# Side-chain swaps in an antibody Fv against nitrogen regulatory protein P-II

The starting Fv covered a patch of Mycobacterium tuberculosis nitrogen regulatory protein P-II where a helix, neighbouring strands and loops present hydrophobic side chains alongside charged ones. The structures and binding changes described here were predicted by computation, not observed.

Target sequence: MKLITAIVKPFTLDDVKTSLEDAGVLGMTVSEIQGYGRQKGHTEVYRGAEYSVDFVPKVRIEVVVDDSIVDKVVDSIVRAARTGKIGDGKVWVSPVDTIVRVRTGERGHDAL

Starting Fv: VH: EVTLKESGPALVKPTQTLTLTCTFSGFSLNELFVSVGWIRQPPGKALEWLANISHSDTKYYNPSLKNRLTISKDTSKNQVVLTMTNMDPVDTATYYCARTYLAIDDVWGQGTMVTVSS VL: DIQMTQSPSSLSASVGDRVTITCLASEDISDYLAWYQQKPGKAPKLLIYAADKLQSGVPSRFSGSGSGTDYTLTISSLQPEDFATYYCQQRYRYPATFGGGTKVEIK

Backbone model:
Amino acid sequence: MKLITAIVKPFTLDDVKTSLEDAGVLGMTVSEIQGYGRQKGHTEVYRGAEYSVDFVPKVRIEVVVDDSIVDKVVDSIVRAARTGKIGDGKVWVSPVDTIVRVRTGERGHDAL
Amino acid sequence: EVTLKESGPALVKPTQTLTLTCTFSGFSLNELFVSVGWIRQPPGKALEWLANISHSDTKYYNPSLKNRLTISKDTSKNQVVLTMTNMDPVDTATYYCARTYLAIDDVWGQGTMVTVSS
Amino acid sequence: DIQMTQSPSSLSASVGDRVTITCLASEDISDYLAWYQQKPGKAPKLLIYAADKLQSGVPSRFSGSGSGTDYTLTISSLQPEDFATYYCQQRYRYPATFGGGTKVEIK
């Protein structure tokens, strides 16, 4: 089992959802986040208010998948979220040792 | 259908506090990636963003007006309220509320004209 | 703050003309750009989002292009109903900011 985490631009979310559904992924969680990326020309963040306005709106997507489809799902997210421009985001993969469906207590693959 | 409507006084005297209410339908401020914002436009001039409030109650204010603005919401009533203190004739404008979805102001209210004069 | 410089401030054109409006951001806004149409006495209407994506219900004669700091709205064949003022807006960083507007007049 792997957790795939993606940080993408907000306006690409609908395309990413569609791409994941086409890849057979039906369960995902999404959250609204603020990202701090590299800021060319910004050399000073001194005042609290100015510091707080340097963050950029982003969306975090999380899915748990079987190892067998990890590369396919990563590719689906990247293709759908890519604009070719700065700030397109990142996708990373983490191991998941235990997964349990809260409603039924099912574990591992059966929890998916 | 998503709609928003602004309400409040058409005339305010200098130094008074303006209170505007945005009433919306067709969406809820409980929805992810949704916020409601306020934008104003002085007669014959460009649009100026004022404030936004998100579904998670995160508030953003234009720094040039920060100490004068307060934004709040009542999700159960589908309302967002903007308060602006110490009104001045230069604040005479049409005030709009808008839904912000995925960082896009995709639906706007019709606007309400607020005149600040003696 | 990110300044949005819009040009021209006004233009006159004939029905059927190709019209181009430009918007220059003071720093890279990575396609966090929208274009709005505003007719006299009306609220702004979203035309283009994410720099080049057409909003539902907007005629295909409207298109957006550009990247980084330089963005363009094009009307491929101007129609009588396109007489309006057009605004660009960035929502890359707070405060959200608008261009100064471009008034399009029909000759």

Binder residues are marked HC (heavy chain) or LC (light chain), and unmarked residues belong to the target. Numbering is sequential along each chain.

## Step 1: LC Y92→I

LC Y92, in CDR-L3, rested against V56 on a target strand. Predicted binding under LC Y92→I was slightly improved, and the swap was kept. Isoleucine retained the V56 contact, suggesting that an aliphatic side chain was enough for this hydrophobic spot.

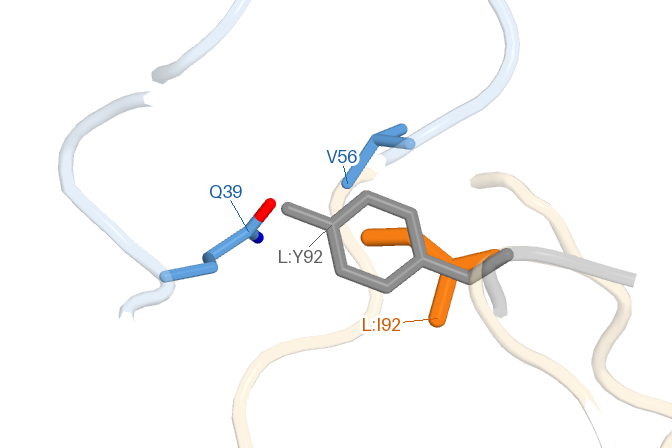
LC Y92→I beside Q39 and V56, with the old side chain gray, the new one orange and target residues blue. These views use one predicted model apiece and draw its polar contacts as dashes; only those that persist from model to model count as bonds in the text.

## Step 2: HC L102→V / LC Y32→E

HC L102, in CDR-H3, touched P10 and L13. LC Y32, in CDR-L1, lay against K9, P10, F11, V56 and P57 and hydrogen-bonded to the P57 backbone. Computed affinity after these swaps was greatly reduced, and both were dropped. The variant could not be placed reliably on the target. Replacing a well-packed ring with a charge was the likelier cause, though the shorter valine may have contributed.

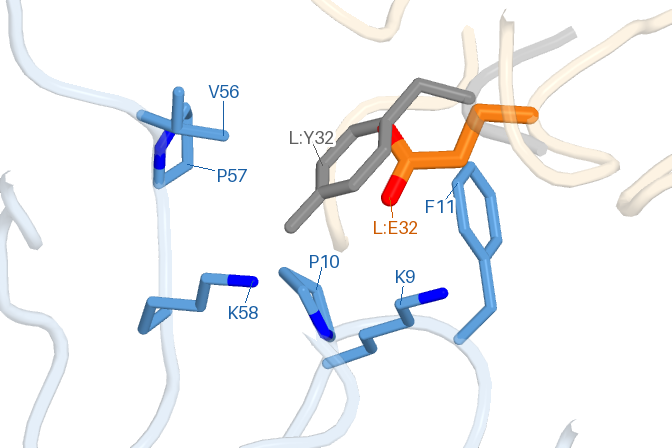
LC Y32→E with K9, P10, F11, V56, P57 and K58.

## Step 3: HC E31→K / LC R91→H

HC E31, in CDR-H1, had no lasting target contact, and LC R91, in CDR-L3, only grazed P57. Modelled engagement of the target waned, so neither swap was kept. The new residues were equally peripheral, and contacts gained elsewhere did not explain the decline.

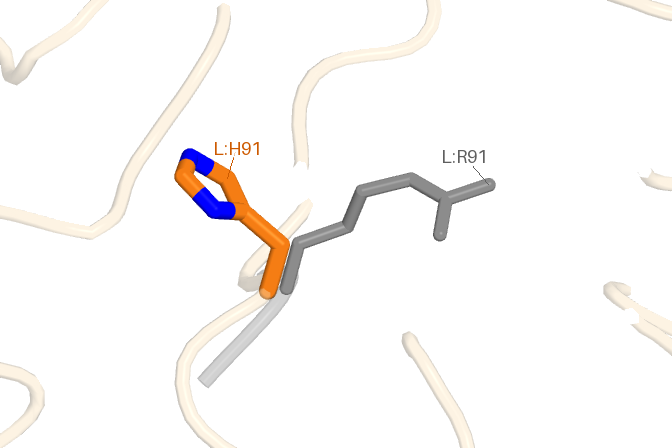
LC R91→H, with no target residue near enough to draw.

## Step 4: HC H55→Y

HC H55, in CDR-H2, hydrogen-bonded to the strand residue E32. Set against the best design so far, the tyrosine variant was predicted to bind less well and was discarded. The ring leaned on E32 without the hydrogen bond, the Fv shifted, and LC K53 lost its salt bridge to D15. The larger ring may have fitted poorly in this background.

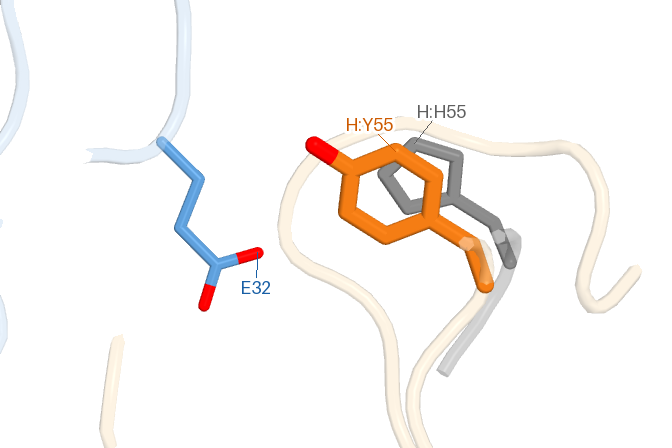
HC H55→Y beside E32.

## Step 5: HC L32→M / HC S35→A / HC A103→Y

In CDR-H1, HC L32 touched V30 and HC S35 had no stable target contact. HC A103, in CDR-H3, just reached P10 and P57. Next to the best design so far, this variant was predicted to bind slightly better, and all three swaps were kept.

HC M32 stayed on V30 and HC A35 remained uninvolved. HC Y103 lay against P10, E32 and P57 and hydrogen-bonded to E32, while HC H55 lost its own bond there. HC Y101 gained a hydrogen bond to D14. The new tyrosine plausibly filled space that alanine had left open, though its effect was not isolated.

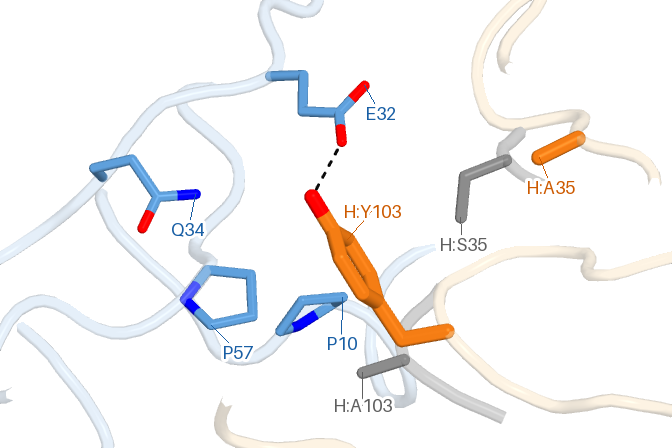
HC A103→Y / HC S35→A with P10, E32, Q34 and P57.

## Step 6: HC H55→Y

HC H55 now only brushed E32. The prediction for tyrosine this time was essentially no effect on binding, and histidine stayed. HC Y55 hydrogen-bonded to E32, but LC E27 came near the like-charged E44, possibly offsetting that gain. The contrast with step 4 suggested that this swap's cost depended on its surroundings.

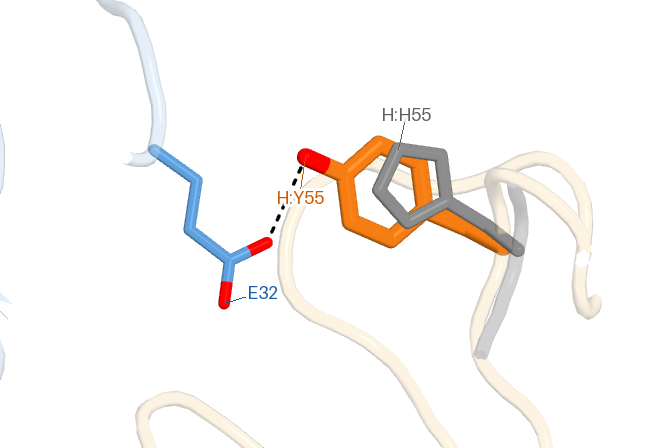
HC H55→Y near E32.

## Step 7: HC E31→K / HC H55→Y / HC D105→I

HC H55 still brushed E32, while HC E31 and the CDR-H3 residue HC D105 had no persistent target contact. Modelled binding under these swaps was slightly improved, and they were carried forward. HC Y55 both pressed against E32 and hydrogen-bonded to it, and HC M32 replaced HC F33 on S31. HC K31 and HC I105 stayed off the target. Since tyrosine alone had been neutral, one or both probably helped indirectly.

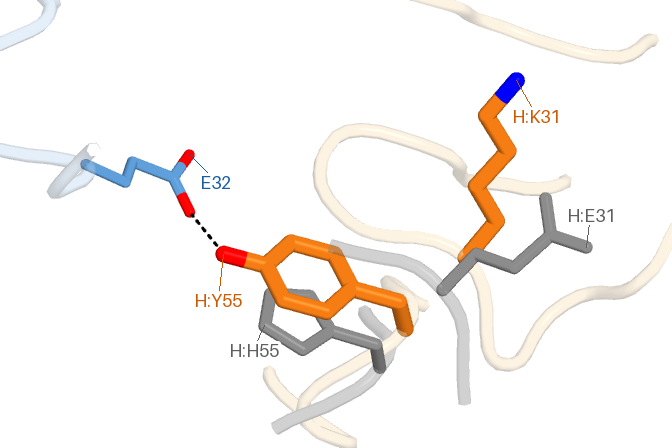
HC H55→Y / HC E31→K with E32.

## Step 8: HC L102→F / LC E27→S / LC A50→F

HC L102 sat on P10 and L13, and LC A50, in CDR-L2, on F11. LC E27, in CDR-L1, skimmed Q39, G41 and H42. Predicted affinity after the swaps was reduced, and none was retained. Both phenylalanines kept their predecessors' partners and LC S27 touched H42. However, the Fv moved, separating HC Y101 from D14 and LC Y32 from P10. The helix surface may have lacked room for the added bulk.

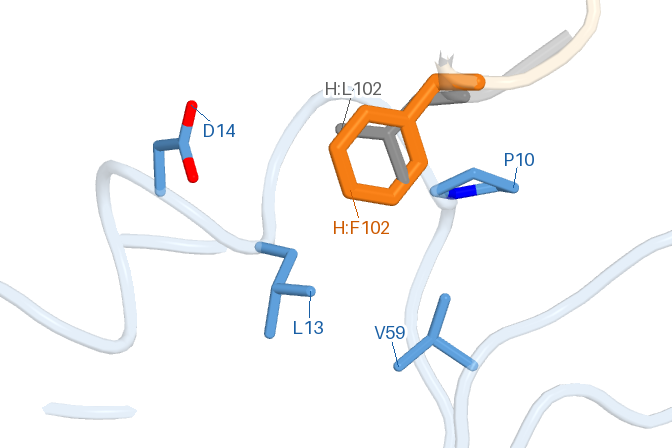
HC L102→F with P10, L13, D14 and V59.

## Step 9: HC N30→S / HC Y103→G / LC I92→Y

HC N30, in CDR-H1, had no regular target partner. HC Y103 covered P10, E32 and P57, and LC I92 touched V56. Computed engagement of the target weakened, and the swaps were dropped. HC S30 stayed clear of the target, while LC Y92 kept V56 and hydrogen-bonded to Q39. Glycine gave up every contact of HC Y103 and may also have loosened the loop, since HC Y101 lost its bond to D14.

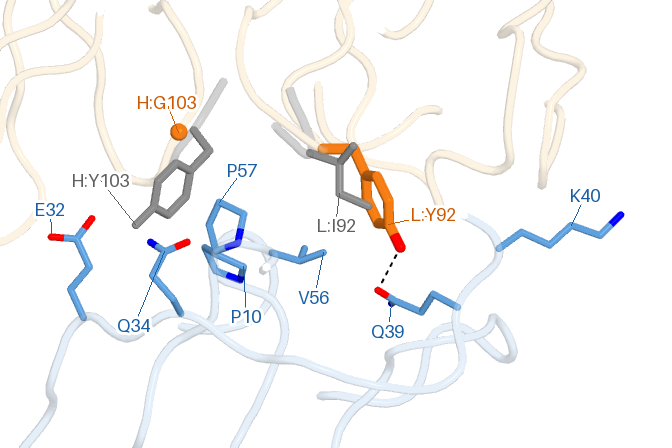
LC I92→Y / HC Y103→G with target residues including P10, E32, Q39, V56 and P57.

## Step 10: LC D31→Y

LC D31, in CDR-L1, formed a salt bridge with the loop residue K85. Compared with the best design so far, the variant's predicted binding was about the same, so aspartate stayed. Tyrosine lay along K85 without pairing charges. A new salt bridge between LC D28 and K40 may have compensated.

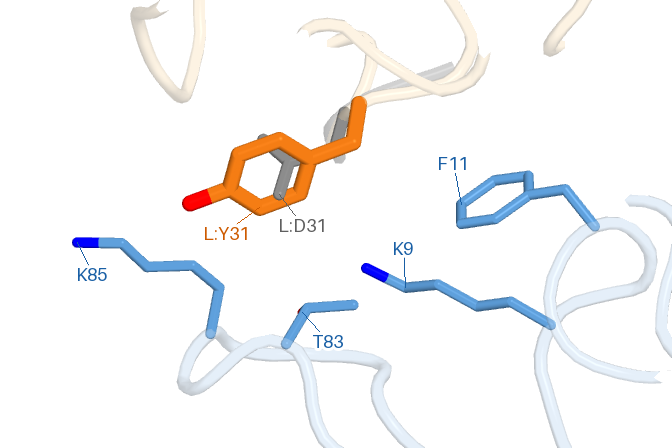
LC D31→Y with K9, F11, T83 and K85.

## Step 11: HC Y103→N / LC D31→L

HC Y103 spanned P10, E32 and P57, and LC D31 paired with K85. Next to the best design so far, the variant probably bound worse in the prediction, and it was set aside. Asparagine held only P57, and leucine touched T83 and K85 with no salt bridge. Either the lost ring or the lost charge could have mattered.

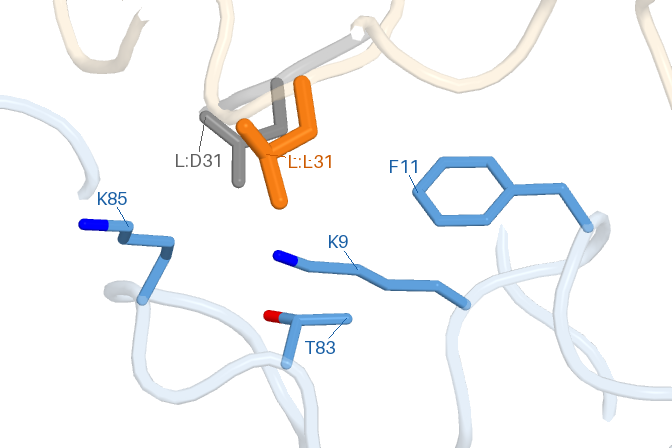
LC D31→L with K9, F11, T83 and K85.

## Step 12: LC R93→V

LC R93, in CDR-L3, made glancing contact with Q39, H42 and the stretch from V53 to V56. The computed call was no real change in binding, and arginine remained. Valine settled against G41, with contacts both gained and lost elsewhere. The arginine's loose contacts apparently contributed little.

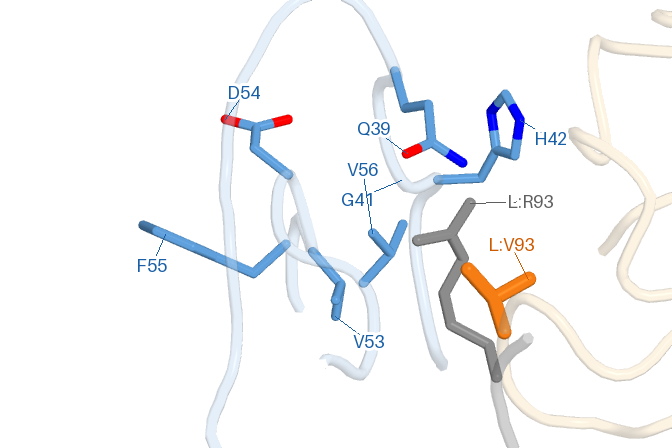
LC R93→V with Q39, G41, H42 and V53 to V56.

## Step 13: HC Y103→M / LC D31→A / LC I92→V

HC Y103 hydrogen-bonded to E32 while covering P10 and P57, LC D31 paired with K85, and LC I92 met V56. Predicted binding under these swaps was impaired, and they were discarded. Methionine kept P10 and P57, alanine K85, and valine V56. The hydrogen bond and salt bridge were gone, suggesting that nonpolar contact alone was insufficient, though no single swap could be blamed.

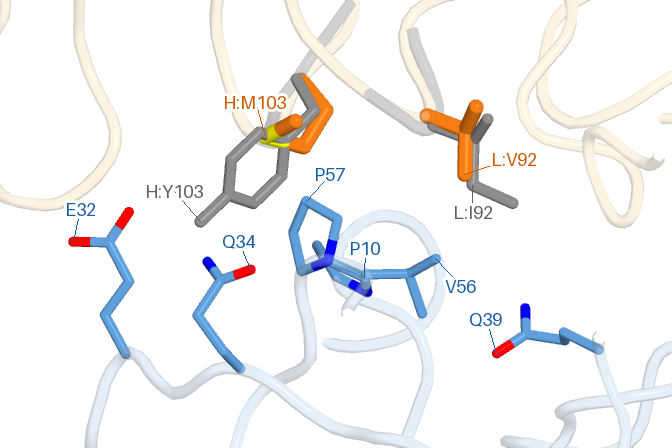
HC Y103→M / LC I92→V with P10, E32, Q34, Q39, V56 and P57.

## Step 14: HC S54→N / HC T100→I

Neither HC S54, in CDR-H2, nor HC T100, in CDR-H3, touched the target consistently. Computed affinity after the swaps was slightly improved, and both were kept. The new side chains also lacked stable target partners, so contacts did not explain the gain.

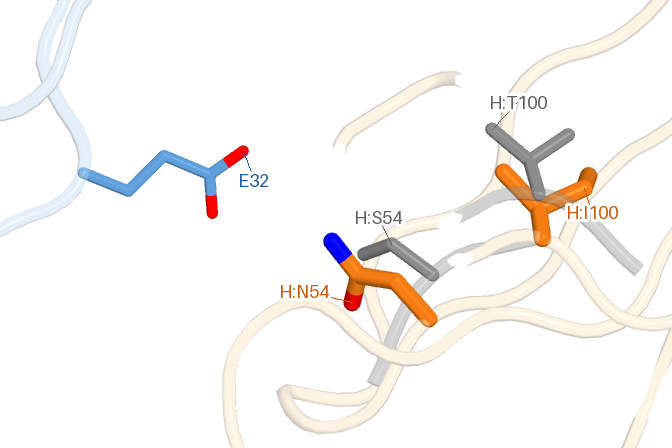
HC S54→N / HC T100→I with E32.

## Step 15: LC R91→L

LC R91 lay just within reach of P57. Predicted engagement of the target by the leucine variant strengthened, and the swap was adopted. Leucine made no lasting target contact, but HC Y101 now nestled against D14. A nonpolar residue here may have supported CDR-H3 better than a charged one. The histidine tried with another swap in step 3 would still have been polar.

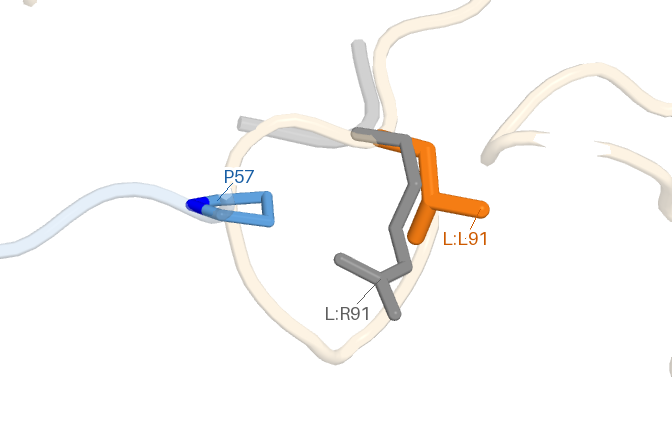
LC R91→L near P57.

## Step 16: HC M32→L / HC Y103→I

HC M32 lay on V30 and S31, and HC Y103 on P10, E32 and P57. Set against the best design so far, the variant's modelled binding was inferior, and neither swap was kept. Leucine held only V30, and isoleucine lost E32 while keeping P10 and P57. A salt bridge from LC D52 to K85 also disappeared. As with the other replacements of HC Y103, failure to reach E32 was a plausible cause.

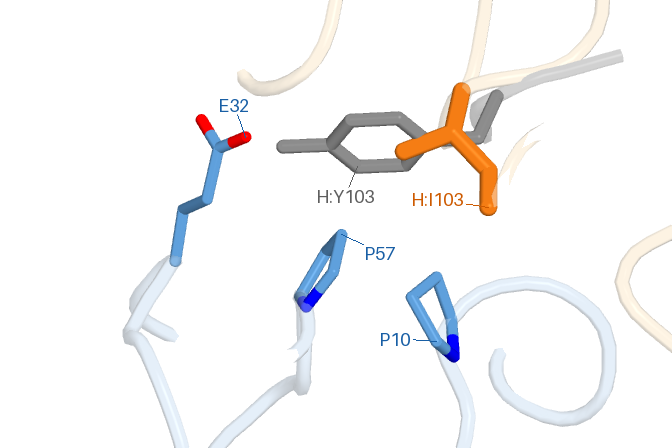
HC Y103→I with P10, E32 and P57.

## The final design

The best design overall came from step 15. It carried HC E31→K / L32→M / S35→A / S54→N / H55→Y / T100→I / A103→Y / D105→I and LC R91→L / Y92→I. It was predicted to bind far better than the starting Fv, with moderate confidence in the modelled interface.

Final sequence: VH: EVTLKESGPALVKPTQTLTLTCTFSGFSLNKMFVAVGWIRQPPGKALEWLANINYSDTKYYNPSLKNRLTISKDTSKNQVVLTMTNMDPVDTATYYCARIYLYIIDVWGQGTMVTVSS VL: DIQMTQSPSSLSASVGDRVTITCLASEDISDYLAWYQQKPGKAPKLLIYAADKLQSGVPSRFSGSGSGTDYTLTISSLQPEDFATYYCQQLIRYPATFGGGTKVEIK

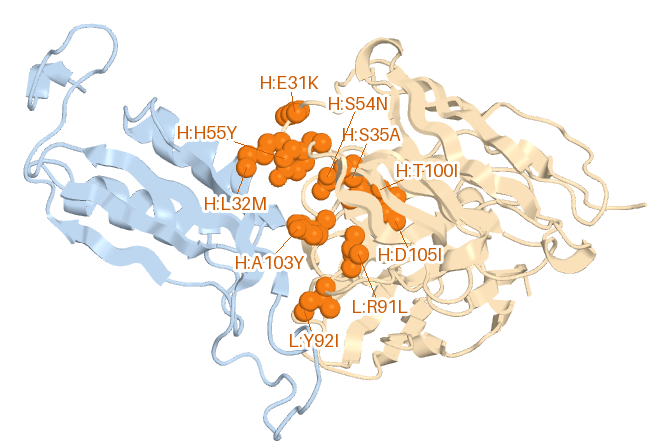
The final complex, with the target pale blue, the binder pale orange and side chains that differ from the start as orange spheres.

## What the target wants from a binder

The predictions favored tyrosines at LC 32 and HC 103, both covering P10 and P57, with hydrogen bonds to the P57 backbone and to E32 respectively. Every variant replacing either was predicted to be worse or probably worse, although each carried other swaps.

Around them, the favored design placed hydrophobic side chains: HC M32 and HC F33 near V30, HC L102 on P10 and L13, the small LC A50 on F11, and LC I92 on V56. HC Y55 and HC Y101 offered hydrogen bonds to E32 and D14. LC D31 and LC D52 paired with K85, though tyrosine was tolerated at LC 31. Leucine was preferred to arginine at LC 91 despite having no stable target contact.

The predictions argued against putting a charge in place of LC Y32, removing the hydroxyl-bearing ring at HC 103, and adding bulky rings together at HC 102 and LC 50.